# Design review: a nanobody against a 3CxxC-type domain-containing protein

The target was a 3CxxC-type domain-containing protein from Adineta ricciae.

Target sequence: MSLGAFKSALGMSLYDNPLPNGDRWIMQRLTNVVHEYYDGWFDVLYRMQARYRCKGGHDWTSSWTMILFRFYRNEKKHFGLIRLKRFGQRCAKCKDDREYYTGSCTNDEVWYITQCVLFHILQKCYEKRPIRDLDVLPYIIGIQNVPSNKPGGMAHQRECCEACAANYCQEMYKKLNKMQ

Starting nanobody (VHH), numbered sequentially rather than by an antibody scheme: QVQLVESGGGSVQAGGSLRLSCAASGNTSRVIGMGWFRQGPGKEREGVASINTLFGKTYYTDSVKGRFTISQDNAKNTIYLQMNSLKPEDTAMYFCAGARYKRGFMINPSDYDYWGRGTQVTVSS

Predicted complex (target, then binder):
């Protein structure tokens, strides 16, 4: 799953559901994942299921695949930015491999996440309303919607999780516990 | 696993009104396209109205435009079909449908993943 897939889904979603004022929206890779407050910037965190493959030939599926979207609207210059980070996972079986691998997911999942992100942009940047409890829906899709009959779904291993190293998993745990 | 349950069907005189409800339950978080279909005696199932539940954008087939209104209450995971100025040709079994994502008008039955059992609407002259 690539940045290009998300860019394509954004283009099609904006065609179907245009944002007000005809603003342009540009999607970019997020390079600095440290959460810092900047006026007008918003973070949205999603959790989903994805498949992984390491260079050592091991495969796994995780229901704890994390994606961060950070977005901002420049009202004066009539444009918006979406910065995307796909958090990776290390292979638990390879002892000497420290690489974070990014997971793959379906085009339907990319489309769904993209529509959810676009809805958050509409709410935060244009309508300026509190986000409905759909925040619960976008980031929860992975655990409760993962087929329960798929063996080998891996328990969340903090040592292998890039999102944990960036301090994003604690927030997701808090939200999931609050929903129970 | 999404279950859709329709209610609100019945018999009414021509010119009358009915309101259908469709309650969704189960793993509804992935269902962002919903719609109403109908099937009259000896006819194929046809689209009536659809809604994108995130953005609220609606679509109607020409034969019901101006008379029917699709709406939603996301707090209850429910969509509605308000049917006004009913005609005998509106007589049909009405079905609720849901899709995991919505693109375009979604009037074809093949665009939908989940279906209710239907509720009968009968309009007498």
């Amino acid at each position: 799953m690539s940045l290009g897939a998300f860019k394509s889904a954004l283009g099609m979603s904006l065609y179907d559901n245009p944002l007000p004022n005809g603003d342009r929206w540009i999607m970019q890779r997020l390079t600095n994942v440290v959460h810092e407050y900047y006026d007008g910037w918003f973070d949205v965190l999603y959790r989903m299921q994805a498949r992984y493959r390491c260079k050592g030939g091991h495969d796994w599926t995780s229901s704890w695949t994390m994606i961060l979207f950070r977005f901002y609207r420049n009202e004066k210059k009539h444009f918006g930015l979406i910065r995307l980070k796909r958090f990776g996972q290390r292979c638990a079986k390879c002892k000497d491999d420290r690489e974070y691998y990014t997971g793959s997911c379906t085009n339907d999942e990319v489309w769904y996440i993209t529509q959810c992100v676009l809805f958050h942009i509409l709410q935060k940047c244009y309508e300026k309303r509190p986000i409905r409890d759909l925040d619960v829906l976008p980031y929860i899709i992975g655990i409760q919607n993962v087929p329960s009959n798929k063996p080998g779904g891996m328990a969340h291993q903090r040592e292998c999780c890039e999102a944990c190293a960036a301090n994003y998993c604690q927030e997701m745990y808090k939200k999931l516990n609050k929903m129970q | 696993q999404v279950q859709l349950v329709e209610s609100g069907g019945g018999s009414v005189q021509a010119g009358g009104s009915l309101r259908l409800s469709c309650a969704a339950s189960g793993n509804t978080s992935r269902v962002i396209g919903m719609g109403w279909f109908r099937q009259g005696p000896g006819k194929e199932r046809e689209g009536v109205a659809s809604i994108n539940t995130l953005f609220g954008k609606t679509y109607y087939t020409d034969s019901v435009k101006g008379r029917f209104t699709i709406s939603q209450d996301n707090a209850k995971n429910t969509i509605y079909l308000q049917m006004n100025s009913l005609k005998p040709e509106d007589t049909a079994m009405y079905f609720c449908a849901g899709a995991r994502y919505k693109r375009g008008f979604m009037i074809n039955p093949s665009d939908y993943d989940y279906w209710g059992r239907g509720t009968q609407v009968t309009v007498s002259s």

All structures and outcomes below are computed predictions, unverified by measurement.

## 1. L54Y

The binder's Leu54, in CDR2, rested against target Gln115 and Phe119. L54Y was predicted to weaken binding greatly relative to the starting design. The mutant could not be placed reliably on the target, so its contacts were unknown. A rigid aromatic ring may have been too bulky for the space leucine occupied.

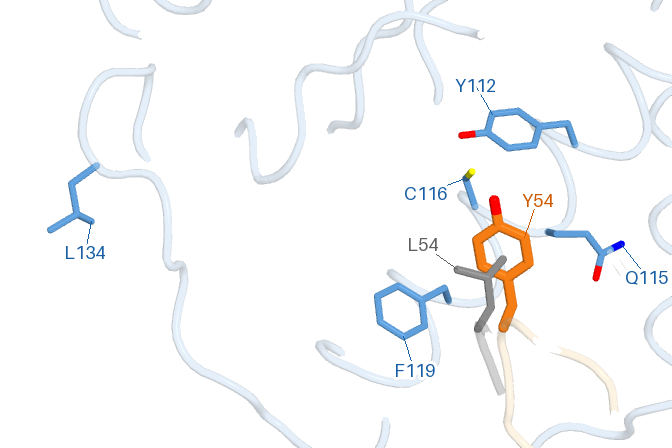
L54Y beside target Tyr112, Gln115, Cys116 and Phe119, with the old side chain gray, the new one orange and target residues blue. Each close-up shows one of several predicted models, with close polar atoms joined by dashes; only those that persist from model to model count as bonds in the text.

## 2. I32F

The binder's Ile32, in CDR1, lay against target Tyr112 and Gln115. The I32F mutant was predicted to bind worse than the starting design, which remained the incumbent. No dependable binding geometry emerged. Both side chains are hydrophobic, so size or shape was the likelier problem.

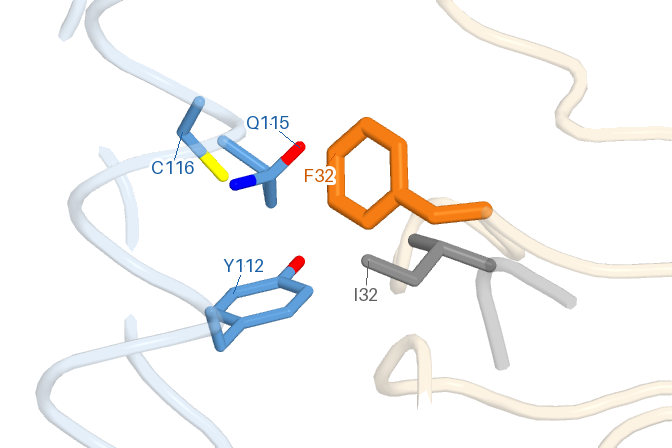
I32F with target Tyr112, Gln115 and Cys116.

## 3. K102M

The binder's Lys102, in CDR3, only grazed target Trp111. With K102M, the complex was expected to be far more stable, and this mutant became the incumbent.

The backbone of Met102 hydrogen-bonded to target Gln115, and that of binder Gly104 gained a hydrogen bond to target Asp16. Since both bonds used the binder's main chain, the benefit was probably indirect. An uncharged side chain of similar length costs less to withdraw from water and may have let the loop settle closer.

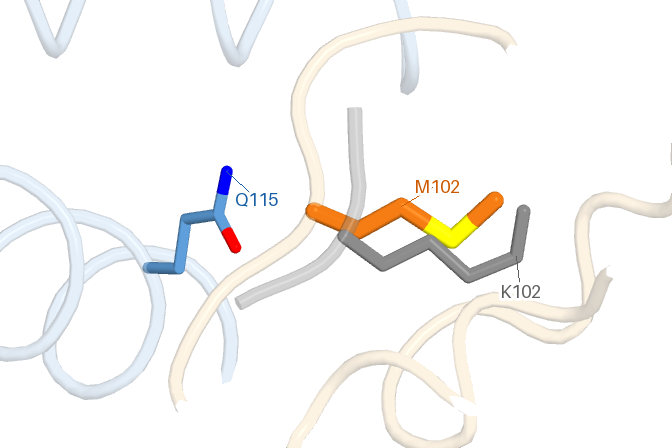
K102M with target Gln115.

## 4. S29F, M102S and R103W

In the incumbent, CDR1's Ser29 brushed target Tyr112, the Met102 backbone bonded to target Gln115, and CDR3's Arg103 leaned on target Trp111. The modelled effect of replacing all three was a far looser hold.

The binder docked differently. Its Phe29 met target Asp108, Glu109, Tyr112 and Pro147, Ser102 just reached target Phe119, and Trp103 lay on target Asn17 and Leu118. The new aromatic rings found partners, but apparently at the expense of the earlier CDR3 arrangement.

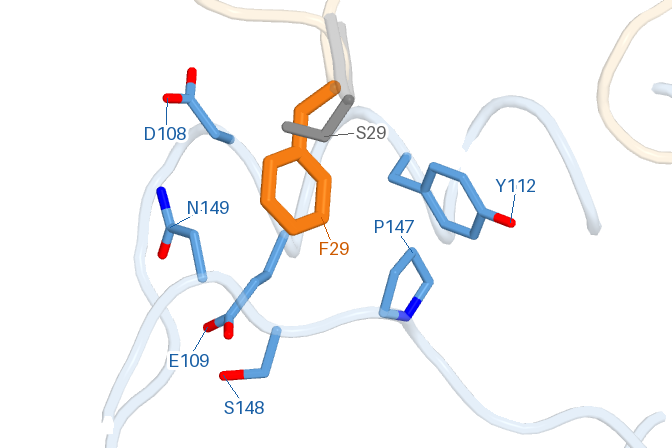
S29F near target Asp108, Glu109, Tyr112 and Pro147, with the old binder laid onto the new pose.

## 5. N52F, F55M and Y59W

In CDR2, Asn52 lightly touched target Asn17 and Gln115, Phe55 nestled against target Asn17, Leu118, Phe119 and Leu122, and Tyr59 grazed target Asp16. Checked in silico, the replacements looked like a large downgrade. The binder had no trustworthy placement. Removing the ring from a largely hydrophobic patch was a plausible cause, as was added bulk on either side.

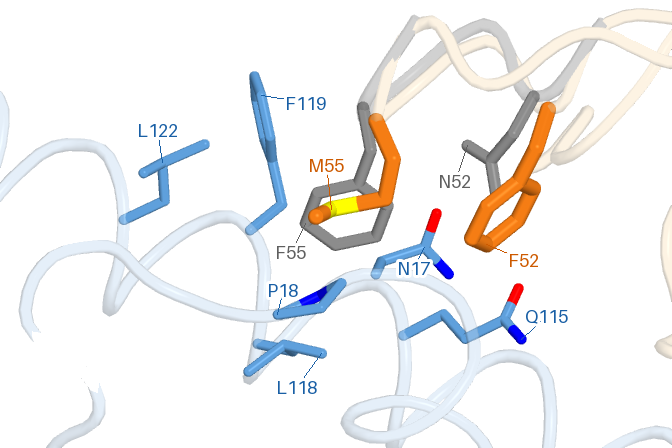
F55M and N52F laid onto the earlier design's pose, near target Asn17, Gln115, Leu118, Phe119 and Leu122.

## 6. F55I, Y101H and R103I

Binder Phe55 covered that hydrophobic patch. In CDR3, Tyr101 hydrogen-bonded to target Asp108 and lay against it and Trp111, which binder Arg103 also touched. The mutant's predicted affinity fell far below the incumbent's. Its position was too uncertain to show contacts, though disturbing CDR2 and CDR3 together may have loosened both footholds.

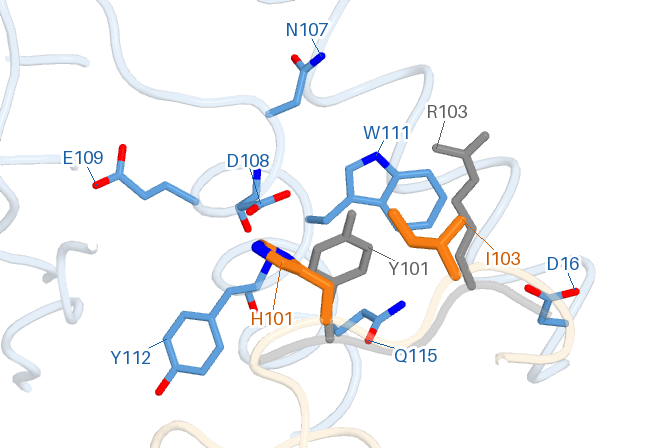
Y101H and R103I laid onto the earlier design's pose, near target Asp16, Asp108, Trp111 and Tyr112.

## 7. F55G, Y59H and G104S

Binder Phe55 sat on the hydrophobic patch, while Tyr59 skimmed target Asp16 and the Gly104 backbone bonded to it. These replacements weakened predicted binding. In a different pose, Gly55 and His59 made no lasting contact, and Ser104 only brushed target Phe119. Glycine has no side chain to cover the patch, which probably contributed.

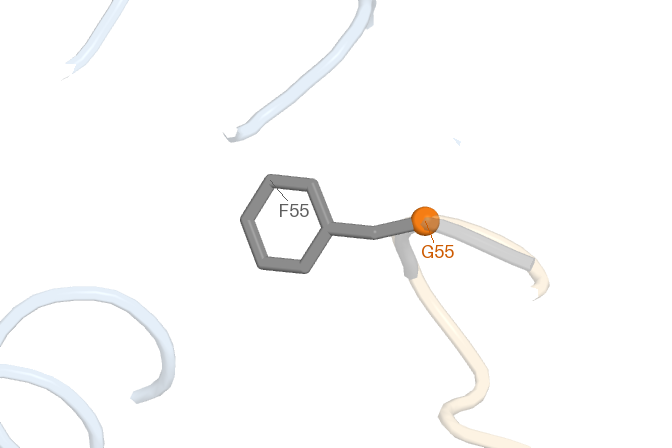
F55G with the old binder laid onto the new pose and no target residue close enough to draw.

## 8. L54M, M102F and R103H

The incumbent's Leu54 contacted target Phe119, its Met102 backbone bonded to target Gln115, and its Arg103 rested on target Trp111. For this mutant, the interface was computed to bind far worse. No reliable complex formed in the model. Adjacent rings might have crowded CDR3, but their effect could not be separated from that of L54M.

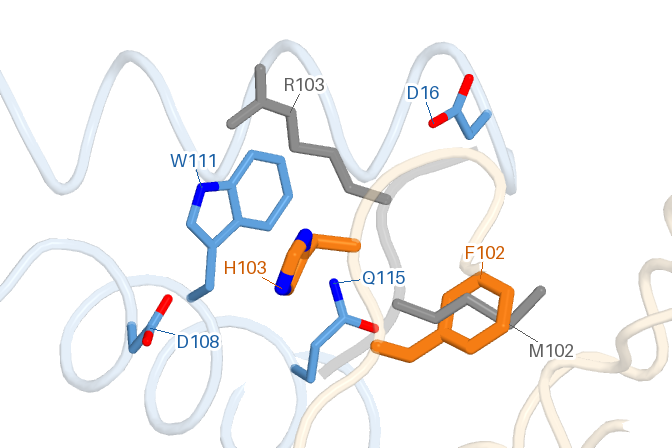
R103H and M102F with target Asp16, Asp108, Trp111 and Gln115.

## 9. F105K, D111E and D113K

The binder's Phe105, Asp111 and Asp113, all in CDR3, had no persistent contact with the target. With these replacements, the complex was expected to be more stable, and all three joined K102M in the new incumbent.

The new residues made no steady contact either, but the pose shifted. Binder Arg100 gave up its salt bridge to target Asp108, settled on target Tyr112 and was now paired with target Glu109. Direct contacts at the replaced sites did not explain the gain. Added positive charge may have suited this acidic stretch of the target, or the loop's preferred shape may have changed.

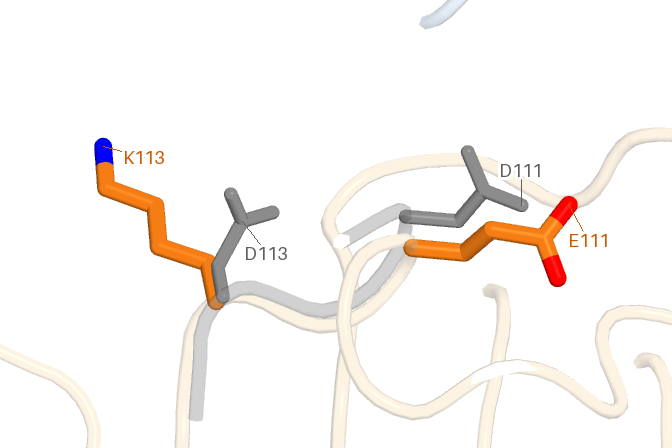
D113K and D111E, with no target residue near enough to draw.

## 10. T28D

The binder's Thr28, in CDR1, made glancing contact with target Gln144. With T28D, the modelled hold was neither appreciably tighter nor looser, and the incumbent stayed.

Asp28 grazed target Met179. Binder Ser29 came against target Pro147, and binder Arg100 left target Tyr112 to hydrogen-bond to the Pro147 backbone. These gains and losses may have roughly cancelled.

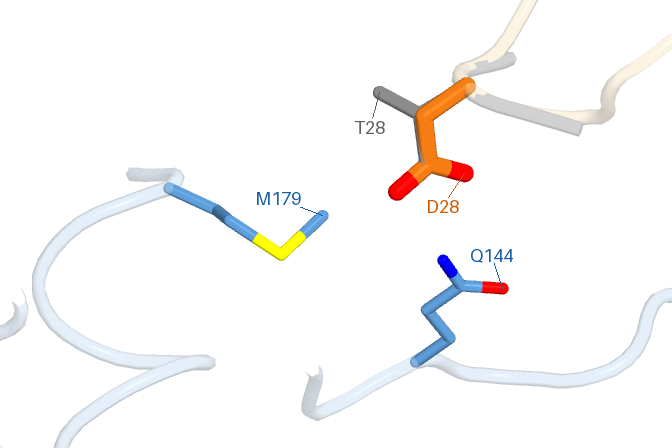
T28D with target Gln144 and Met179.

## 11. L54T

Binder Leu54 lay against target Phe119. In silico, L54T looked like a downgrade.

Thr54 still touched Phe119, but neighbouring Phe55 no longer did. New contacts from binder Ser29, Arg30 and Ile32, to target Pro147, Phe119 and Gln115 respectively, did not compensate. Taken with L54Y, this suggested that the site preferred a medium-sized aliphatic side chain to a shorter polar one or a larger ring.

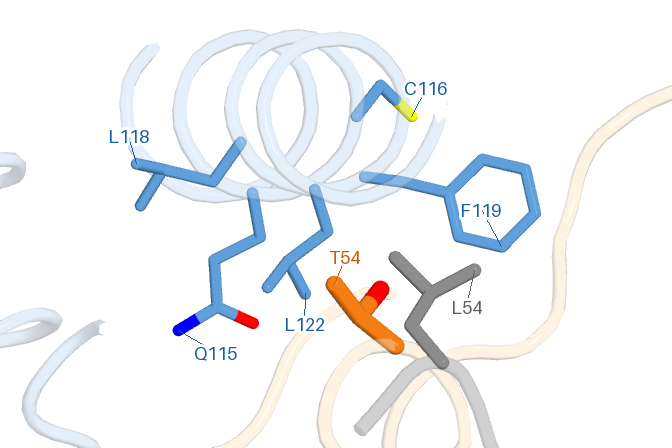
L54T with target Gln115, Cys116, Leu118, Phe119 and Leu122.

## 12. R103N

In this incumbent, Arg103 lay along target Met12 and Trp111. The predicted affinity of R103N roughly matched the incumbent's, and the replacement was not kept. Asn103 retained the Trp111 contact without reaching Met12, suggesting that neither arginine's charge nor its full length was essential.

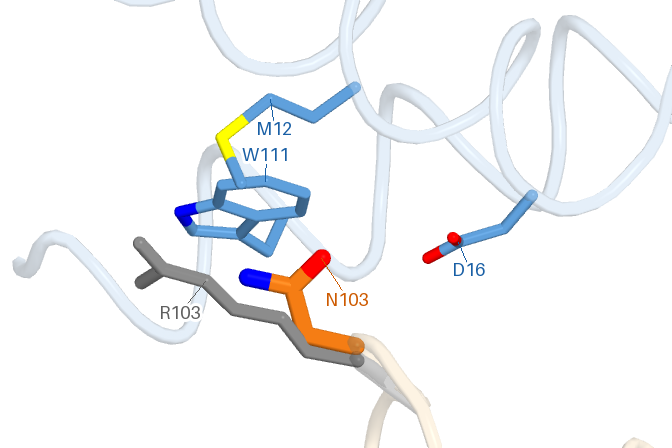
R103N with target Met12, Asp16 and Trp111.

## 13. T28P, F55W and G104T

Binder Thr28 skimmed target Gln144, Phe55 covered target Asn17 and the hydrophobic patch, and the Gly104 backbone bonded to target Asp16. The replacements were predicted to weaken binding greatly.

Trp55 stayed on target Leu118, Phe119 and Leu122 but lost Asn17, while Pro28 and Thr104 had no stable contacts. Binder Lys57 also lost its hydrogen bond to the target's Asp16 backbone. Covering the patch was apparently insufficient once the hold on Asp16 and Asn17 had gone.

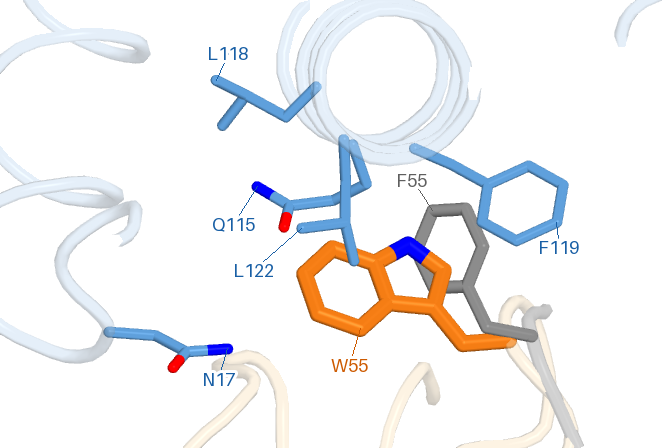
F55W near target Asn17, Leu118, Phe119 and Leu122, with the old binder laid onto the new pose.

## 14. R100Y, Y101W and R103L

Binder Arg100 formed a salt bridge with target Glu109 and rested on Tyr112. Binder Tyr101 engaged target Asp108 and Trp111, and Arg103 touched target Met12 and Trp111. The mutant was computed to bind about as well as the incumbent, which was retained.

In a shifted pose, Tyr100 lay against target Asp108, Trp101 preserved tyrosine's hydrogen bond and packing, and Leu103 added target Asp16 to arginine's partners. Binder Lys113 gained a salt bridge to target Asp108, perhaps offsetting the one lost.

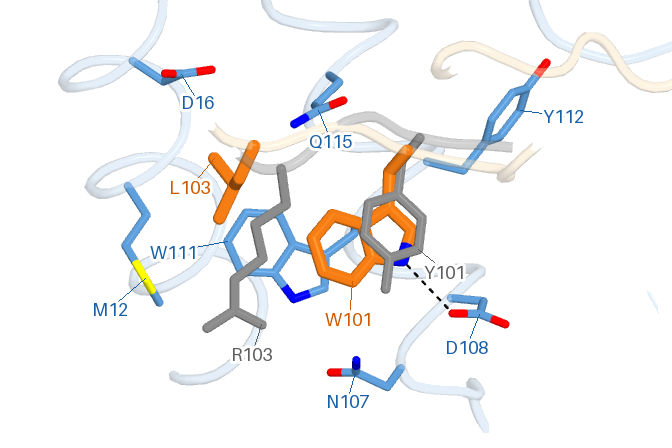
Y101W and R103L with target Met12, Asp16, Asp108 and Trp111.

## 15. R30Q, I32A and F55P

In CDR1, Arg30 and Ile32 both pressed on target Tyr112, with Arg30 also bonding to it through its backbone. Binder Phe55 occupied the hydrophobic patch. With these replacements, the complex was expected to be far less stable. No credible docking resulted. Alanine and proline offered less packing surface, and proline may also have distorted CDR2.

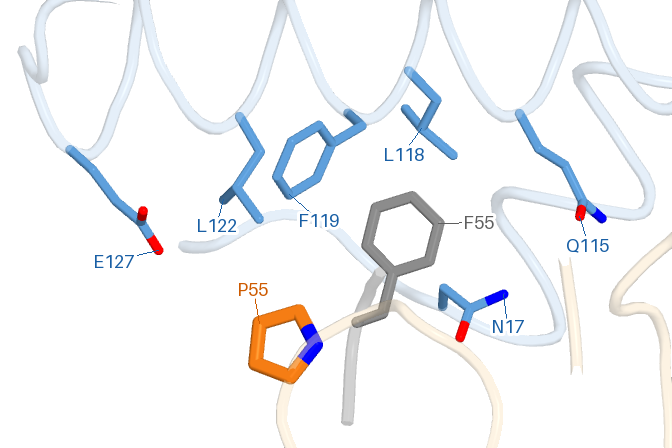
F55P laid onto the earlier design's pose, near target Asn17, Leu118, Phe119 and Leu122.

## 16. R30K, F55I and G104F

Binder Arg30 held target Tyr112, Phe55 lay on the patch, and Gly104 bonded to target Asp16. The predicted effect of the replacements was a much looser hold. The mutant's placement was unresolved. Since R30K kept the charge, the lost ring at 55 and the new bulk at 104 were likelier causes, though neither was isolated.

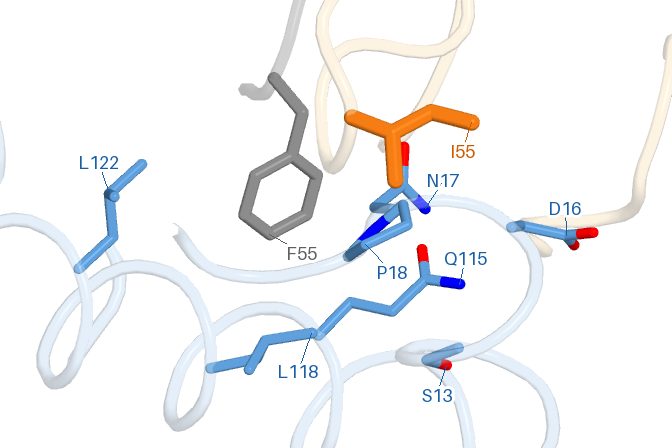
F55I laid onto the earlier design's pose, near target Asp16, Asn17, Leu118 and Leu122.

## 17. R30V, L54N and R103Y

The incumbent's Arg30 engaged target Tyr112, Leu54 met target Phe119, and Arg103 spanned target Met12 and Trp111. Computationally, this mutant looked like a major downgrade.

The binder sat differently, with Val30 grazing target Asp108 and Asn54 hydrogen-bonding to target Tyr112. Tyr103 hydrogen-bonded to target Ser13 and Asn17 and lay among Asn17, Leu19, Leu118 and Phe119. Like Trp103 in mutant 4, it took up surface formerly used by binder Phe55, so a large ring here may have encouraged a poorer arrangement.

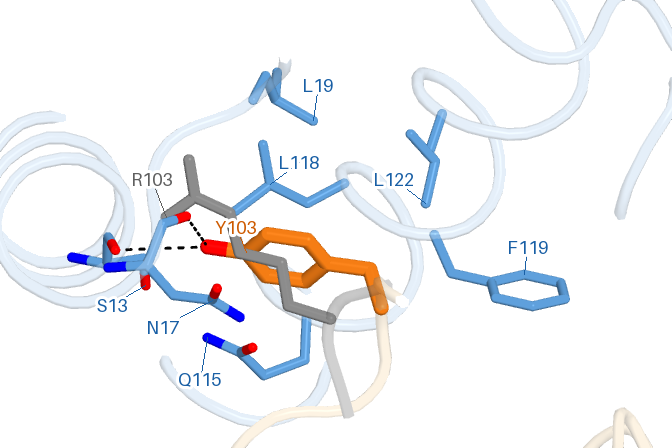
R103Y near target Ser13, Asn17, Leu19, Leu118 and Phe119, with the old binder laid onto the new pose.

## 18. L54G, F55N and R100F

Binder Leu54 and Phe55 shared the hydrophobic patch, while Arg100 engaged target Glu109 and Tyr112. Predicted affinity decreased sharply relative to the incumbent. No binding mode could be trusted, but stripping hydrophobic side chains from CDR2 while removing a salt-bridge partner plausibly accounted for the loss.

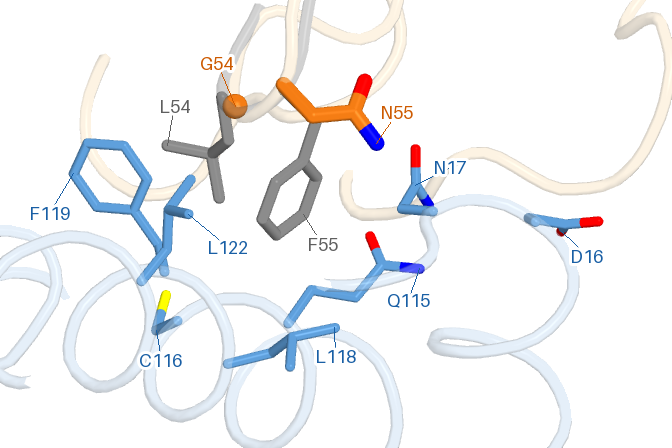
F55N and L54G laid onto the earlier design's pose, near target Asn17, Leu118, Phe119 and Leu122.

## The best design and what the target wants

Mutant 9, carrying K102M, F105K, D111E and D113K, was the best overall and was predicted to bind far better than the start, with a confidently modelled interface.

Final sequence: QVQLVESGGGSVQAGGSLRLSCAASGNTSRVIGMGWFRQGPGKEREGVASINTLFGKTYYTDSVKGRFTISQDNAKNTIYLQMNSLKPEDTAMYFCAGARYMRGKMINPSEYKYWGRGTQVTVSS

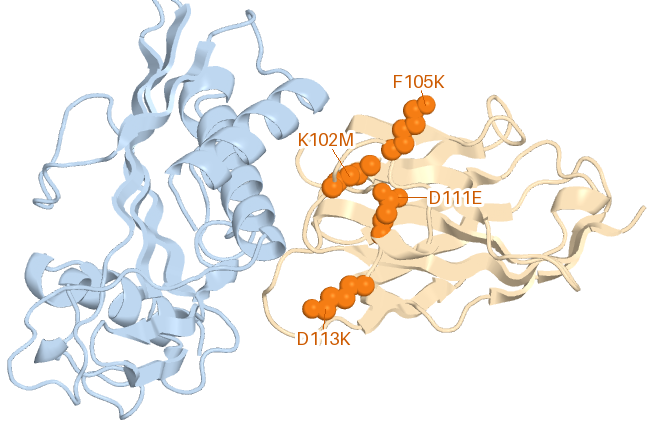
The whole final complex, with the target pale blue, the binder pale orange and side chains that differ from the start as orange spheres.

The predictions favored a binder lying along the target's helical surface from Asp108 to Leu122 while also holding Asp16 and Asn17. In CDR2, that meant aliphatic Leu54 on target Phe119, aromatic Phe55 across the hydrophobic patch, and Lys57 bonded to the target's Asp16 backbone. Every mutant lacking Phe55 fared worse, although each carried other replacements too. In CDR1, Arg30 and compact, hydrophobic Ile32 held target Tyr112, while polar Asn27 bonded to target Asn145.

In CDR3, the predictions favored methionine over lysine at 102, the only gain traced to a single replacement. They also supported a hydrogen-bonding aromatic at 101 against target Asp108 and Trp111, and glycine at 104 beside target Asp16, although Gly104 was only ever replaced together with Phe55. Extra positive charge later in the loop may have helped. There was some latitude at binder positions 28 and 103, and Arg100 was replaceable in a mutant that formed another salt bridge.

The predictions argued against larger rings at 32 and 54 and a small polar residue at 54. Less certainly, they argued against replacing Phe55, adding a side chain at 104 or putting an aromatic ring at 103.